The target is a CdiI immunity protein domain-containing protein from Agrobacterium.

Target sequence: MSNTTIIERIKTTWYDFSVGELALTAFIDNYHRDVDAPEGLPYPLIVEAREIAHELQALVWAIKEDCVVDTLPAFRSLTAWIAKVQALRN

Starting nanobody, numbered sequentially along the chain: EVQLVESGGGLVQAGGSLRLFCAASGFTVSTYQIAWLRQAPGKRREWVALIISTGRITYADSVKDRFTISRDNAKNTVSLQMNSLKPEDTAIYFCARLIKGSPVLWGQGTQVTVSS

Predicted complex (target, then binder):
């Protein structure tokens, strides 16, 4: 029941991805798992997180098809979402 | 038979506009993620725009504010309005239906050529 716990897991995997220690596909799997069974998040934020997960999955699909992808829009969505969750405070 | 068919491509001068259409048959566009991609000669296909089933839209930064994706559920189509076209937008444009864990359904593509 802690927004802090969910946020800390997401921030950790985000950091690992950003420094190259975690593949994009692994980050997306972790993110989907974290928001699939959310604890203490308001429902609108859960819906938004699932939409972001779908957006990120489309990037994985494009990479698997050997397409060039622009990841910045999805990362901006994720950054904005994280800020909303952090504003909730424990 | 499930299909996607693109149309609306053509030749246009830089600064001009075109509207592309993606017509679906055999499935309902609003229940899937639909993307526009493009492939310039000698280059890999690149992602351009996405609309997911809930209606959330995302654009590649290279086309943001110039391109607009929209969905017409009554006509079972997705369209791409392209404004302020540049020569670097010259490409074959594809629409695609995304299904998790399955091969992508591609249209045949429509050529857009932007002359300077």
């Amino acid at each position: 029941m802690s927004n802090t716990t969910i946020i800390e897991r997401i921030k950790t995997t985000w950091y690992d991805f950003s420094v190259g220690e975690l593949a994009l596909t692994a980050f997306i799997d972790n993110y989907h798992r974290d928001v699939d069974a959310p604890e203490g998040l308001p429902y609108p934020l859960i819906v938004e997180a699932r939409e972001i997960a779908h957006e990120l999955q489309a990037l994985v699909w494009a990479i698997k098809e050997d397409c060039v992808v622009d990841t910045l829009p999805a990362f901006r969505s994720l950054t904005a979402w994280i800020a909303k969750v952090q504003a909730l405070r424990n | 038979e499930v299909q996607l068919v693109e149309s609306g491509g053509g030749l246009v001068q830089a600064g001009g506009s075109l509207r592309l259409f993606c017509a679906a048959s055999g499935f309902t566009v609003s229940t899937y993620q639909i993307a526009w991609l493009r492939q310039a000669p000698g280059k890999r296909r690149e992602w351009v725009a996405l609309i997911i089933s809930t209606g959330r839209i995302t654009y590649a930064d290279s086309v943001k504010d110039r391109f607009t994706i929209s969905r017409d559920n009554a006509k079972n189509t997705v369209s791409l309005q392209m404004n302020s076209l540049k020569p670097e937008d010259t490409a074959i444009y594809f629409c695609a239906r995304l299904i998790k864990g399955s091969p992508v359904l591609w249209g045949q593509g429509t050529q857009v050529t932007v002359s300077s």

All structures and effects on binding described here are predicted by computation, and none has been measured.

Q: What does R56G, in the binder's CDR2, do to the starting design?

A: It is predicted to be very harmful. Binder Arg56 lies against target Glu51, forms salt bridges with Glu51 and Glu55, and hydrogen-bonds to Ser77. With glycine, no reliable complex emerges, probably because the long, positive side chain that complements this acidic helix is gone.

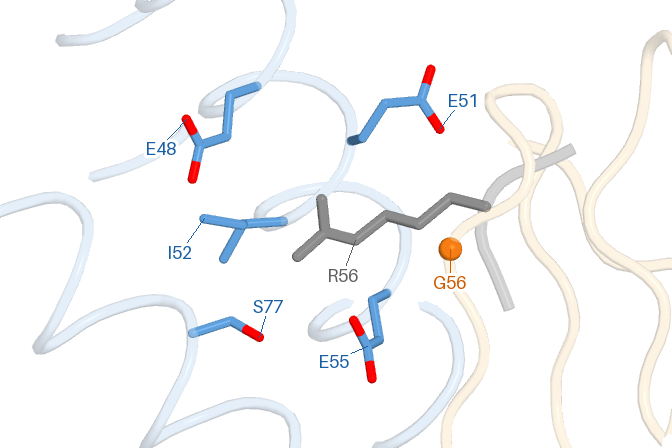
R56G is shown near target Glu51, Glu55 and Ser77, with the old side chain in gray, the new residue in orange and target residues in blue. In every panel, a dashed line is a polar contact in that particular model; a bond that most other predictions lack is treated as absent in the text.

Q: How does T58Y, also in CDR2, compare with the starting design?

A: Predicted affinity is far lower. Binder Thr58 hydrogen-bonds to target Glu55 and nestles against both Glu55 and Pro73. The tyrosine variant cannot be placed with confidence. Tyrosine keeps a hydroxyl, but carries it on a ring that may be too large for this spot.

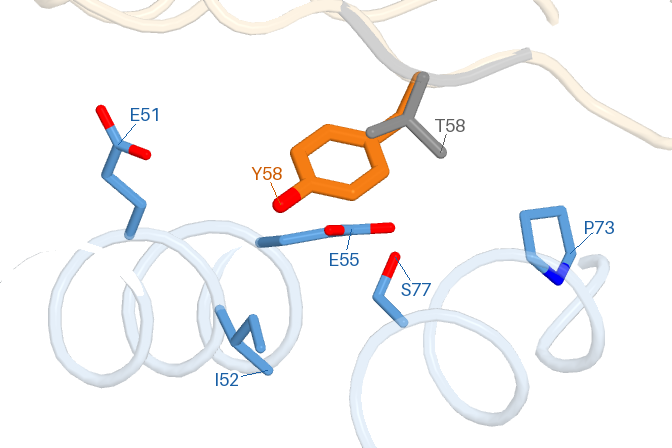
T58Y is laid onto the earlier design's pose, beside target Glu55 and Pro73.

Q: What happens when the CDR2 substitutions T58D and Y59G are combined?

A: The result is a large predicted loss, with no dependable binding geometry. Aspartate at binder position 58 would bring a negative charge toward target Glu55, the threonine's hydrogen-bond partner. Binder Tyr59 only grazes target Pro73, though glycine could loosen the local backbone. Either substitution may be responsible.

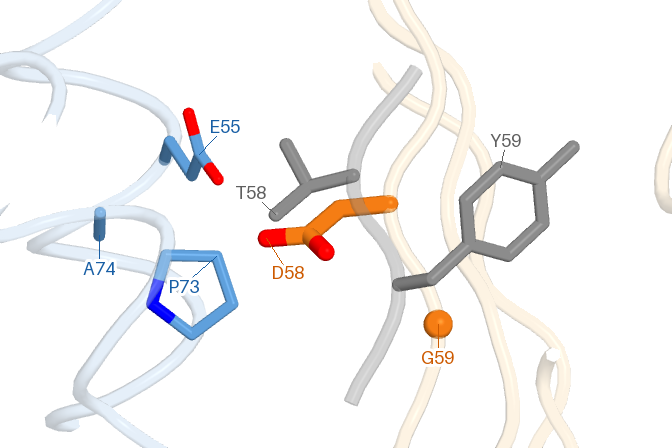
T58D and Y59G appear with target Glu55, Pro73 and Ala74.

Q: What is the effect of reversing a charge in CDR3 with K100E?

A: This variant is predicted to bind better and becomes the running best. Binder Lys100 has no lasting target contact, whereas Glu100 rests against target Trp61. Nearby, binder Val104 and Trp106 lose contact with that ring, and Trp106 meets target Glu65. The rearrangement may underlie the gain, but it does not explain why a negative charge suits the position.

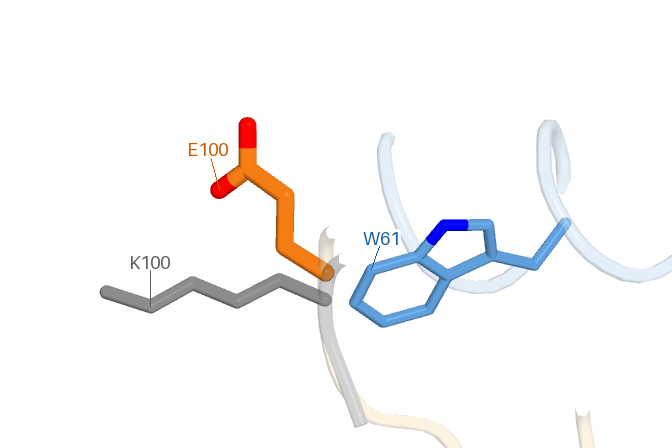
K100E is shown beside target Trp61.

Q: With K100E carried forward, how does Q33M in CDR1 fare?

A: Predicted affinity is about the same, so the substitution is not kept. Binder Gln33 only brushes target His54, Ala58 and Trp61, while methionine settles against His54 and Trp61. Its flexible, nonpolar side chain suits aromatic surfaces, yet the closer contact brings no clear advantage here.

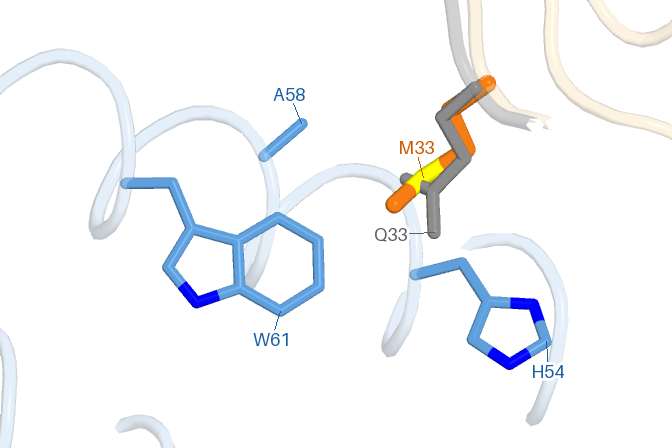
Q33M appears with target His54, Ala58 and Trp61.

Q: What follows from two conservative CDR2 substitutions, I52L and T58S?

A: Together they are predicted to be helpful, and both join the running best. Binder Ile52 touches target Glu51, whereas Leu52 lies against His54 and Glu55. Binder Ser58 keeps the hydrogen bond to target Glu55 but gives up contact with Pro73. Packing is also lost between binder Thr54 and target Glu51, and between binder Leu98 and target Trp61. The pair may fit the helix more comfortably, though neither substitution can be credited alone.

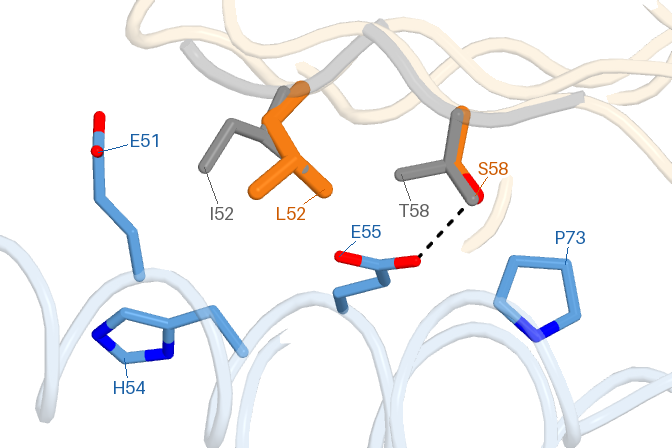
I52L and T58S are shown with target Glu51, His54, Glu55 and Pro73.

Q: How does I57T in CDR2 compare with this running best?

A: It is predicted to be harmless, without enough difference to be kept. Neither isoleucine nor threonine at binder position 57 maintains contact with the target, which probably explains why a smaller, more polar side chain is tolerated.

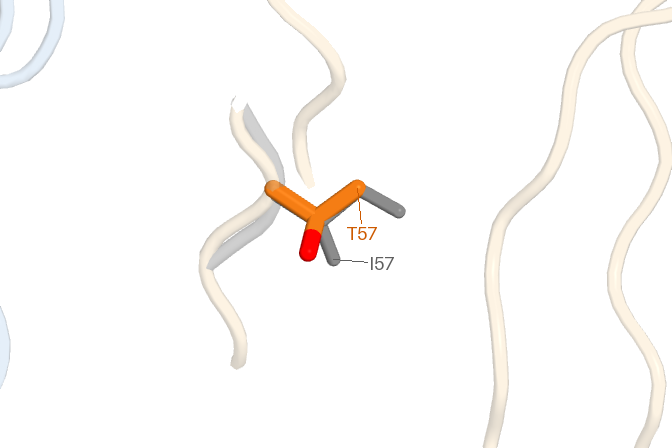
I57T is shown with no target residue near enough to draw.

Q: What does pairing L52Y in CDR2 with E100P in CDR3 do?

A: The variant is predicted to bind far worse, and its placement is uncertain. Tyrosine may crowd target His54 and Glu55, where binder Leu52 sits. Proline restricts the backbone and could distort the loop that holds binder Glu100 against target Trp61. These effects cannot be separated.

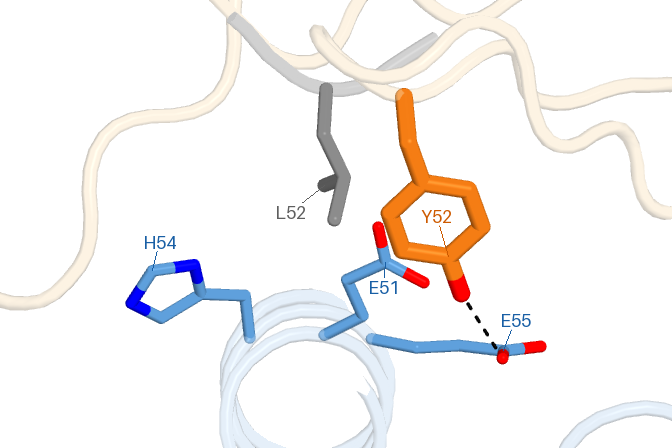
L52Y appears beside target Glu51, His54 and Glu55.

Q: What happens when Y59F removes a hydroxyl from CDR2?

A: Predicted binding is essentially unchanged, and the running best keeps Tyr59. Either ring only skims target Pro73, suggesting that the hydroxyl adds little to the interface. Binder Leu98 regains contact with target Trp61, to no evident benefit.

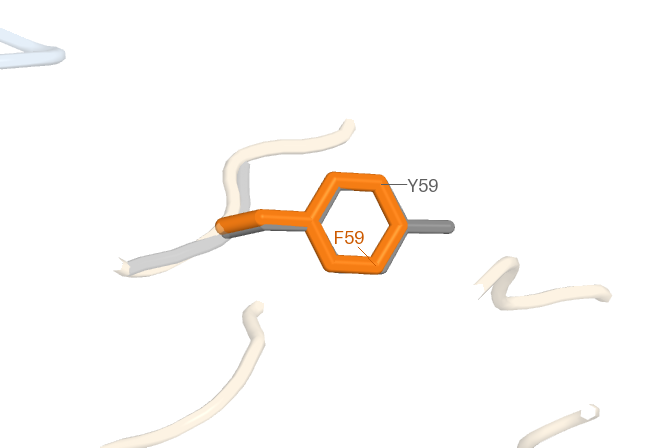
Y59F is shown without target residues, as none is close enough to draw.

Q: How do R56E in CDR2 and G101L in CDR3 fare together?

A: They bring a large predicted loss, and no trustworthy complex results. Glutamate replaces binder Arg56's salt bridges with a charge likely to repel target Glu51 and Glu55. Binder Gly101 lies at the edge of target Trp61, and a bulkier leucine there might also contribute.

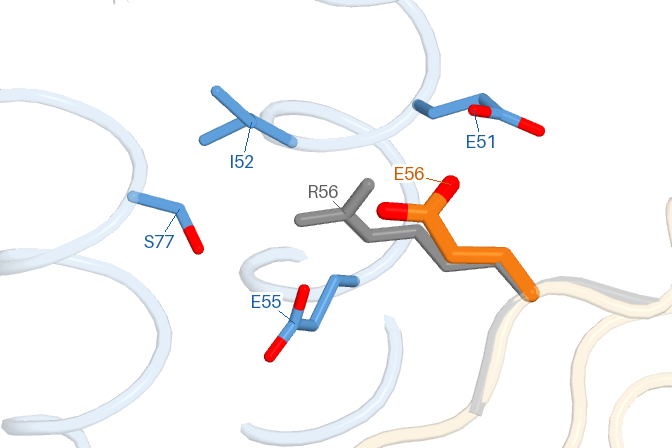
R56E is laid onto the earlier design's pose, near target Glu51, Glu55 and Ser77.

Q: What is the effect of placing a positive charge in CDR2 with L52R?

A: Predicted affinity is much lower. Binder Leu52 fits against target His54 and Glu55, while the arginine variant has no well-defined position on the target. Despite the acidic neighbors, this site seems to favor a compact nonpolar side chain over a long, charged one.

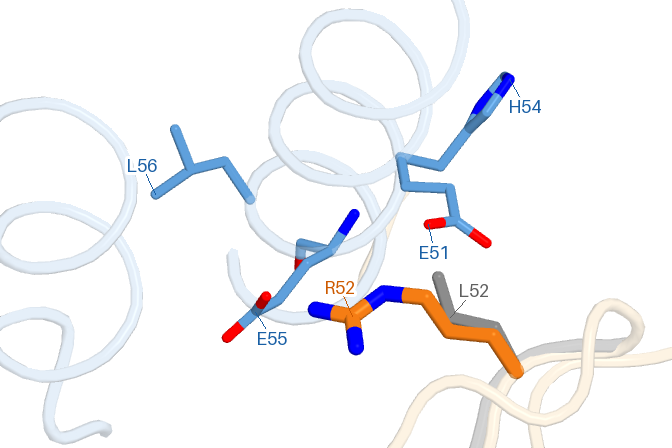
L52R is overlaid on the earlier design's pose, with target Glu51, His54 and Glu55.

Q: What comes of L52S together with S58H, both in CDR2?

A: The pair is predicted to be very harmful and leaves the binding mode unresolved. Serine removes much of the surface that binder Leu52 presents to target His54 and Glu55. Histidine may be too bulky to reproduce binder Ser58's hydrogen bond to target Glu55. Either change, or both, could account for the result.

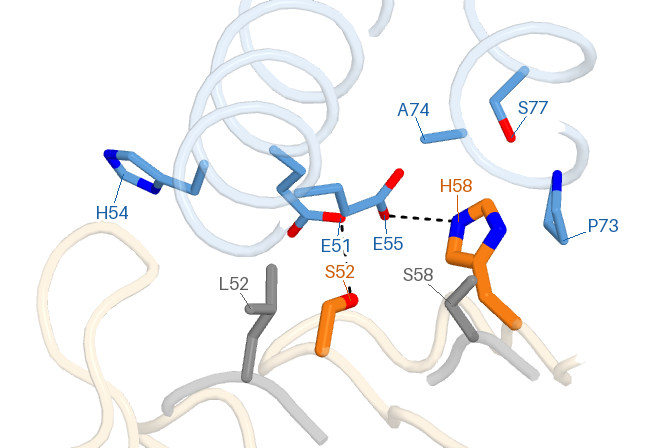
L52S and S58H appear with target Glu51, His54, Glu55 and Pro73.

Q: How does the binder respond when L52G removes that CDR2 side chain altogether?

A: It is predicted to bind worse. Leucine's contacts with target His54 and Glu55 disappear, Gly52 scarcely reaches target Glu51, and the binder shifts. Binder Trp47 trades target Leu59 and Val69 for Ala58, and binder Leu37 leaves target Cys67. New contacts, including a backbone hydrogen bond between binder Ser53 and target Glu51, apparently do not compensate.

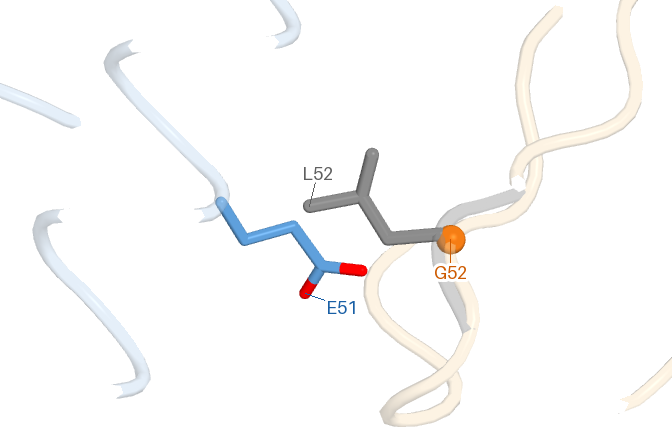
L52G is shown near target Glu51, with the old binder laid onto the new pose.

Q: What does the nonpolar substitution E100L do in CDR3?

A: It gives a predicted loss, so Glu100 stays. Leucine keeps the contact with target Trp61 and adds one with Gln57, while binder Thr54 again lies against target Glu51. These contacts do not explain the loss, and they show that touching more of the target need not improve a design.

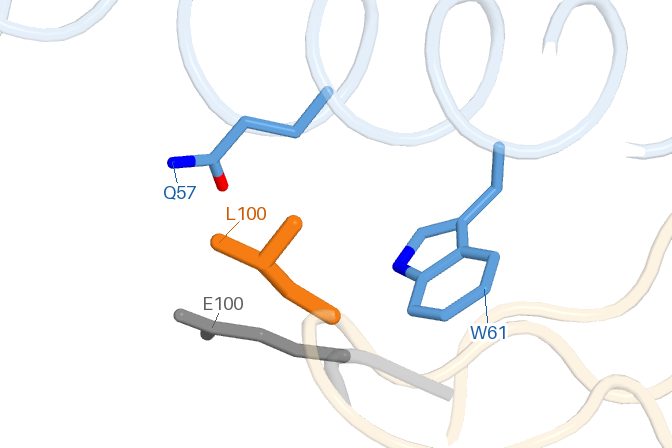
E100L appears with target Gln57 and Trp61.

Q: How does R56L in CDR2 compare with the running best?

A: Predicted binding is far worse, with no convincing arrangement of the two proteins. Leucine offers nonpolar bulk, but cannot replace binder Arg56's salt bridges to target Glu51 and Glu55 or its hydrogen bond to Ser77. This suggests that arginine's charged tip and reach matter.

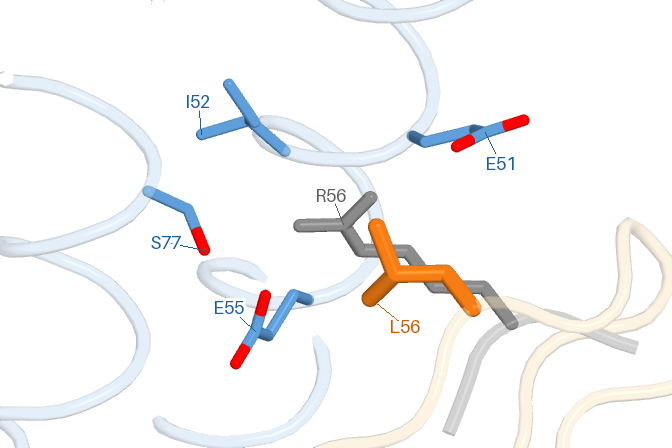
R56L is shown beside target Glu51, Glu55 and Ser77.

Q: What happens with S58R in CDR2 plus V104I in CDR3?

A: Predicted affinity falls sharply, and the complex cannot be modelled reliably. Arginine could in principle pair with target Glu55, but may not fit where the small binder Ser58 hydrogen-bonds to it. Binder Val104 touches target Glu65, and isoleucine is a milder change, although this variant does not isolate either substitution.

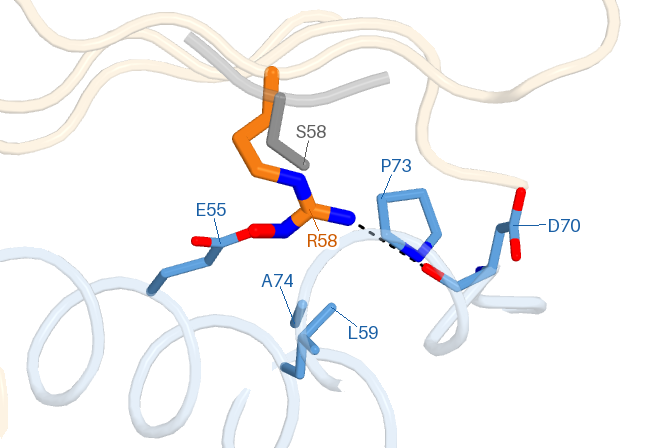
S58R appears with target Glu55, Leu59, Asp70 and Pro73.

Q: What is the combined effect of Q33M in CDR1, I57T in CDR2, and I99A and V104I in CDR3?

A: The combination gives a predicted gain and becomes the running best. Binder Met33 lies against target His54, Ala58 and Trp61, where Gln33 has no stable contact in the preceding design. Binder Ile104 keeps valine's contact with target Glu65 and also reaches Trp61. Binder position 57 stays clear of the target, and position 99 still only brushes Trp61.

Elsewhere, binder Trp47 gains target Ala58 and Ala62 but leaves Asp70, and binder Thr54 closes on target Glu51. Binder Leu52 loses target His54, and binder Arg56 loses its salt bridge to target Glu55. Fuller nonpolar coverage around target Trp61 is a plausible cause of the gain. However, Q33M and I57T each change little when tried alone, and no single substitution can take the credit.

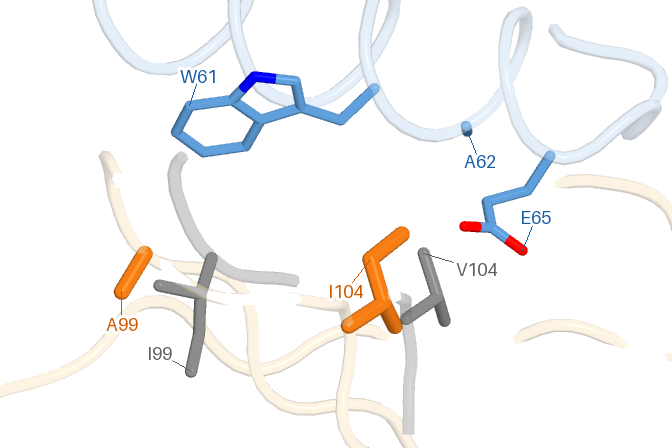
V104I and I99A are shown with target Trp61, Ala62 and Glu65.

Q: How do R56M in CDR2 and L98Y in CDR3 affect this running best?

A: They are predicted to be very harmful. Binder Met56 rests against target Glu51 and Glu55 but lacks arginine's salt bridge to Glu51 and hydrogen bond to Ser77. Binder Tyr98 keeps leucine's contact with target Trp61 but loses Ala58. The binder shifts, drawing its Trp47 away from target Ala58 and Ala62, and its Leu50 from target Glu55. Losing the charge is a likely cause, though the larger ring may share the blame.

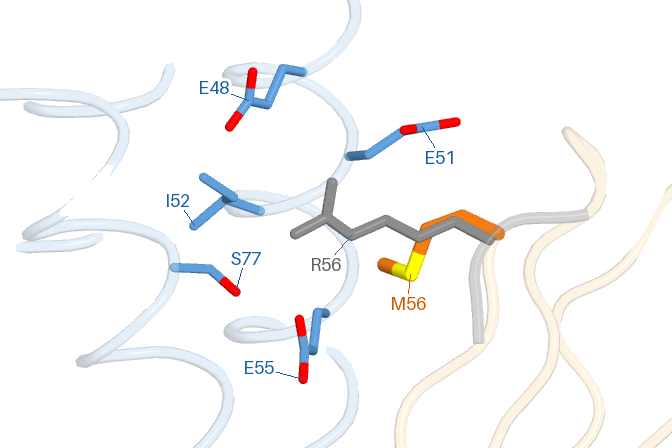
R56M appears with target Glu51, Glu55 and Ser77.

The best design overall carries Q33M, I52L, I57T, T58S, I99A, K100E and V104I, and is predicted to bind far better than the starting nanobody.

Final sequence: EVQLVESGGGLVQAGGSLRLFCAASGFTVSTYMIAWLRQAPGKRREWVALILSTGRTSYADSVKDRFTISRDNAKNTVSLQMNSLKPEDTAIYFCARLAEGSPILWGQGTQVTVSS

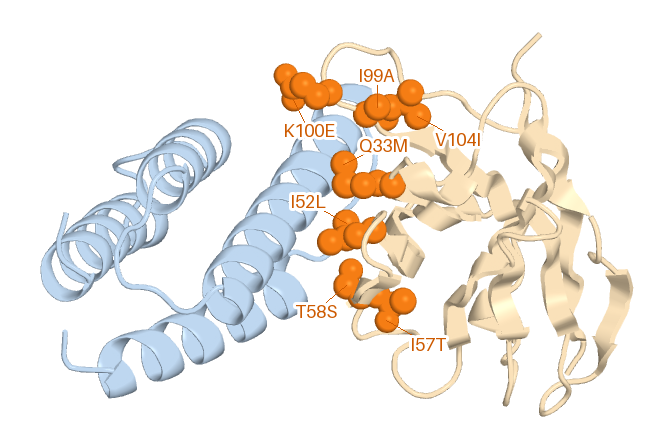
The whole final complex is shown with the target in pale blue, the binder in pale orange and the side chains that differ from the start as orange spheres.

The predictions favor a binder that meets target Glu51 and Glu55 with arginine at position 56, a small hydroxyl-bearing side chain at 58 and a medium-sized aliphatic one, such as leucine, at 52. Binder Thr54 adds a hydrogen bond to target Glu51. Around target Ala58 and Trp61, the favored design presents nonpolar Met33, Leu98 and Ile104, with glutamate preferred to lysine or leucine at binder position 100.

The framework also carries part of the modelled interface, although no variant tests it. Binder Trp47 covers target Ala58, Leu59, Ala62 and Val69, and binder Arg45 and Trp47 form backbone hydrogen bonds with target Val68. Binder Arg44 and Asp61 make salt bridges with target Asp66 and Arg76, respectively.

Binder positions 57 and 59 tolerate threonine and phenylalanine, respectively. The predictions argue against replacing Arg56, putting a bulky side chain at 58, or using glycine or arginine at 52. Acidic residues facing target Glu51 and Glu55 also look unfavorable, though that evidence comes only from paired substitutions.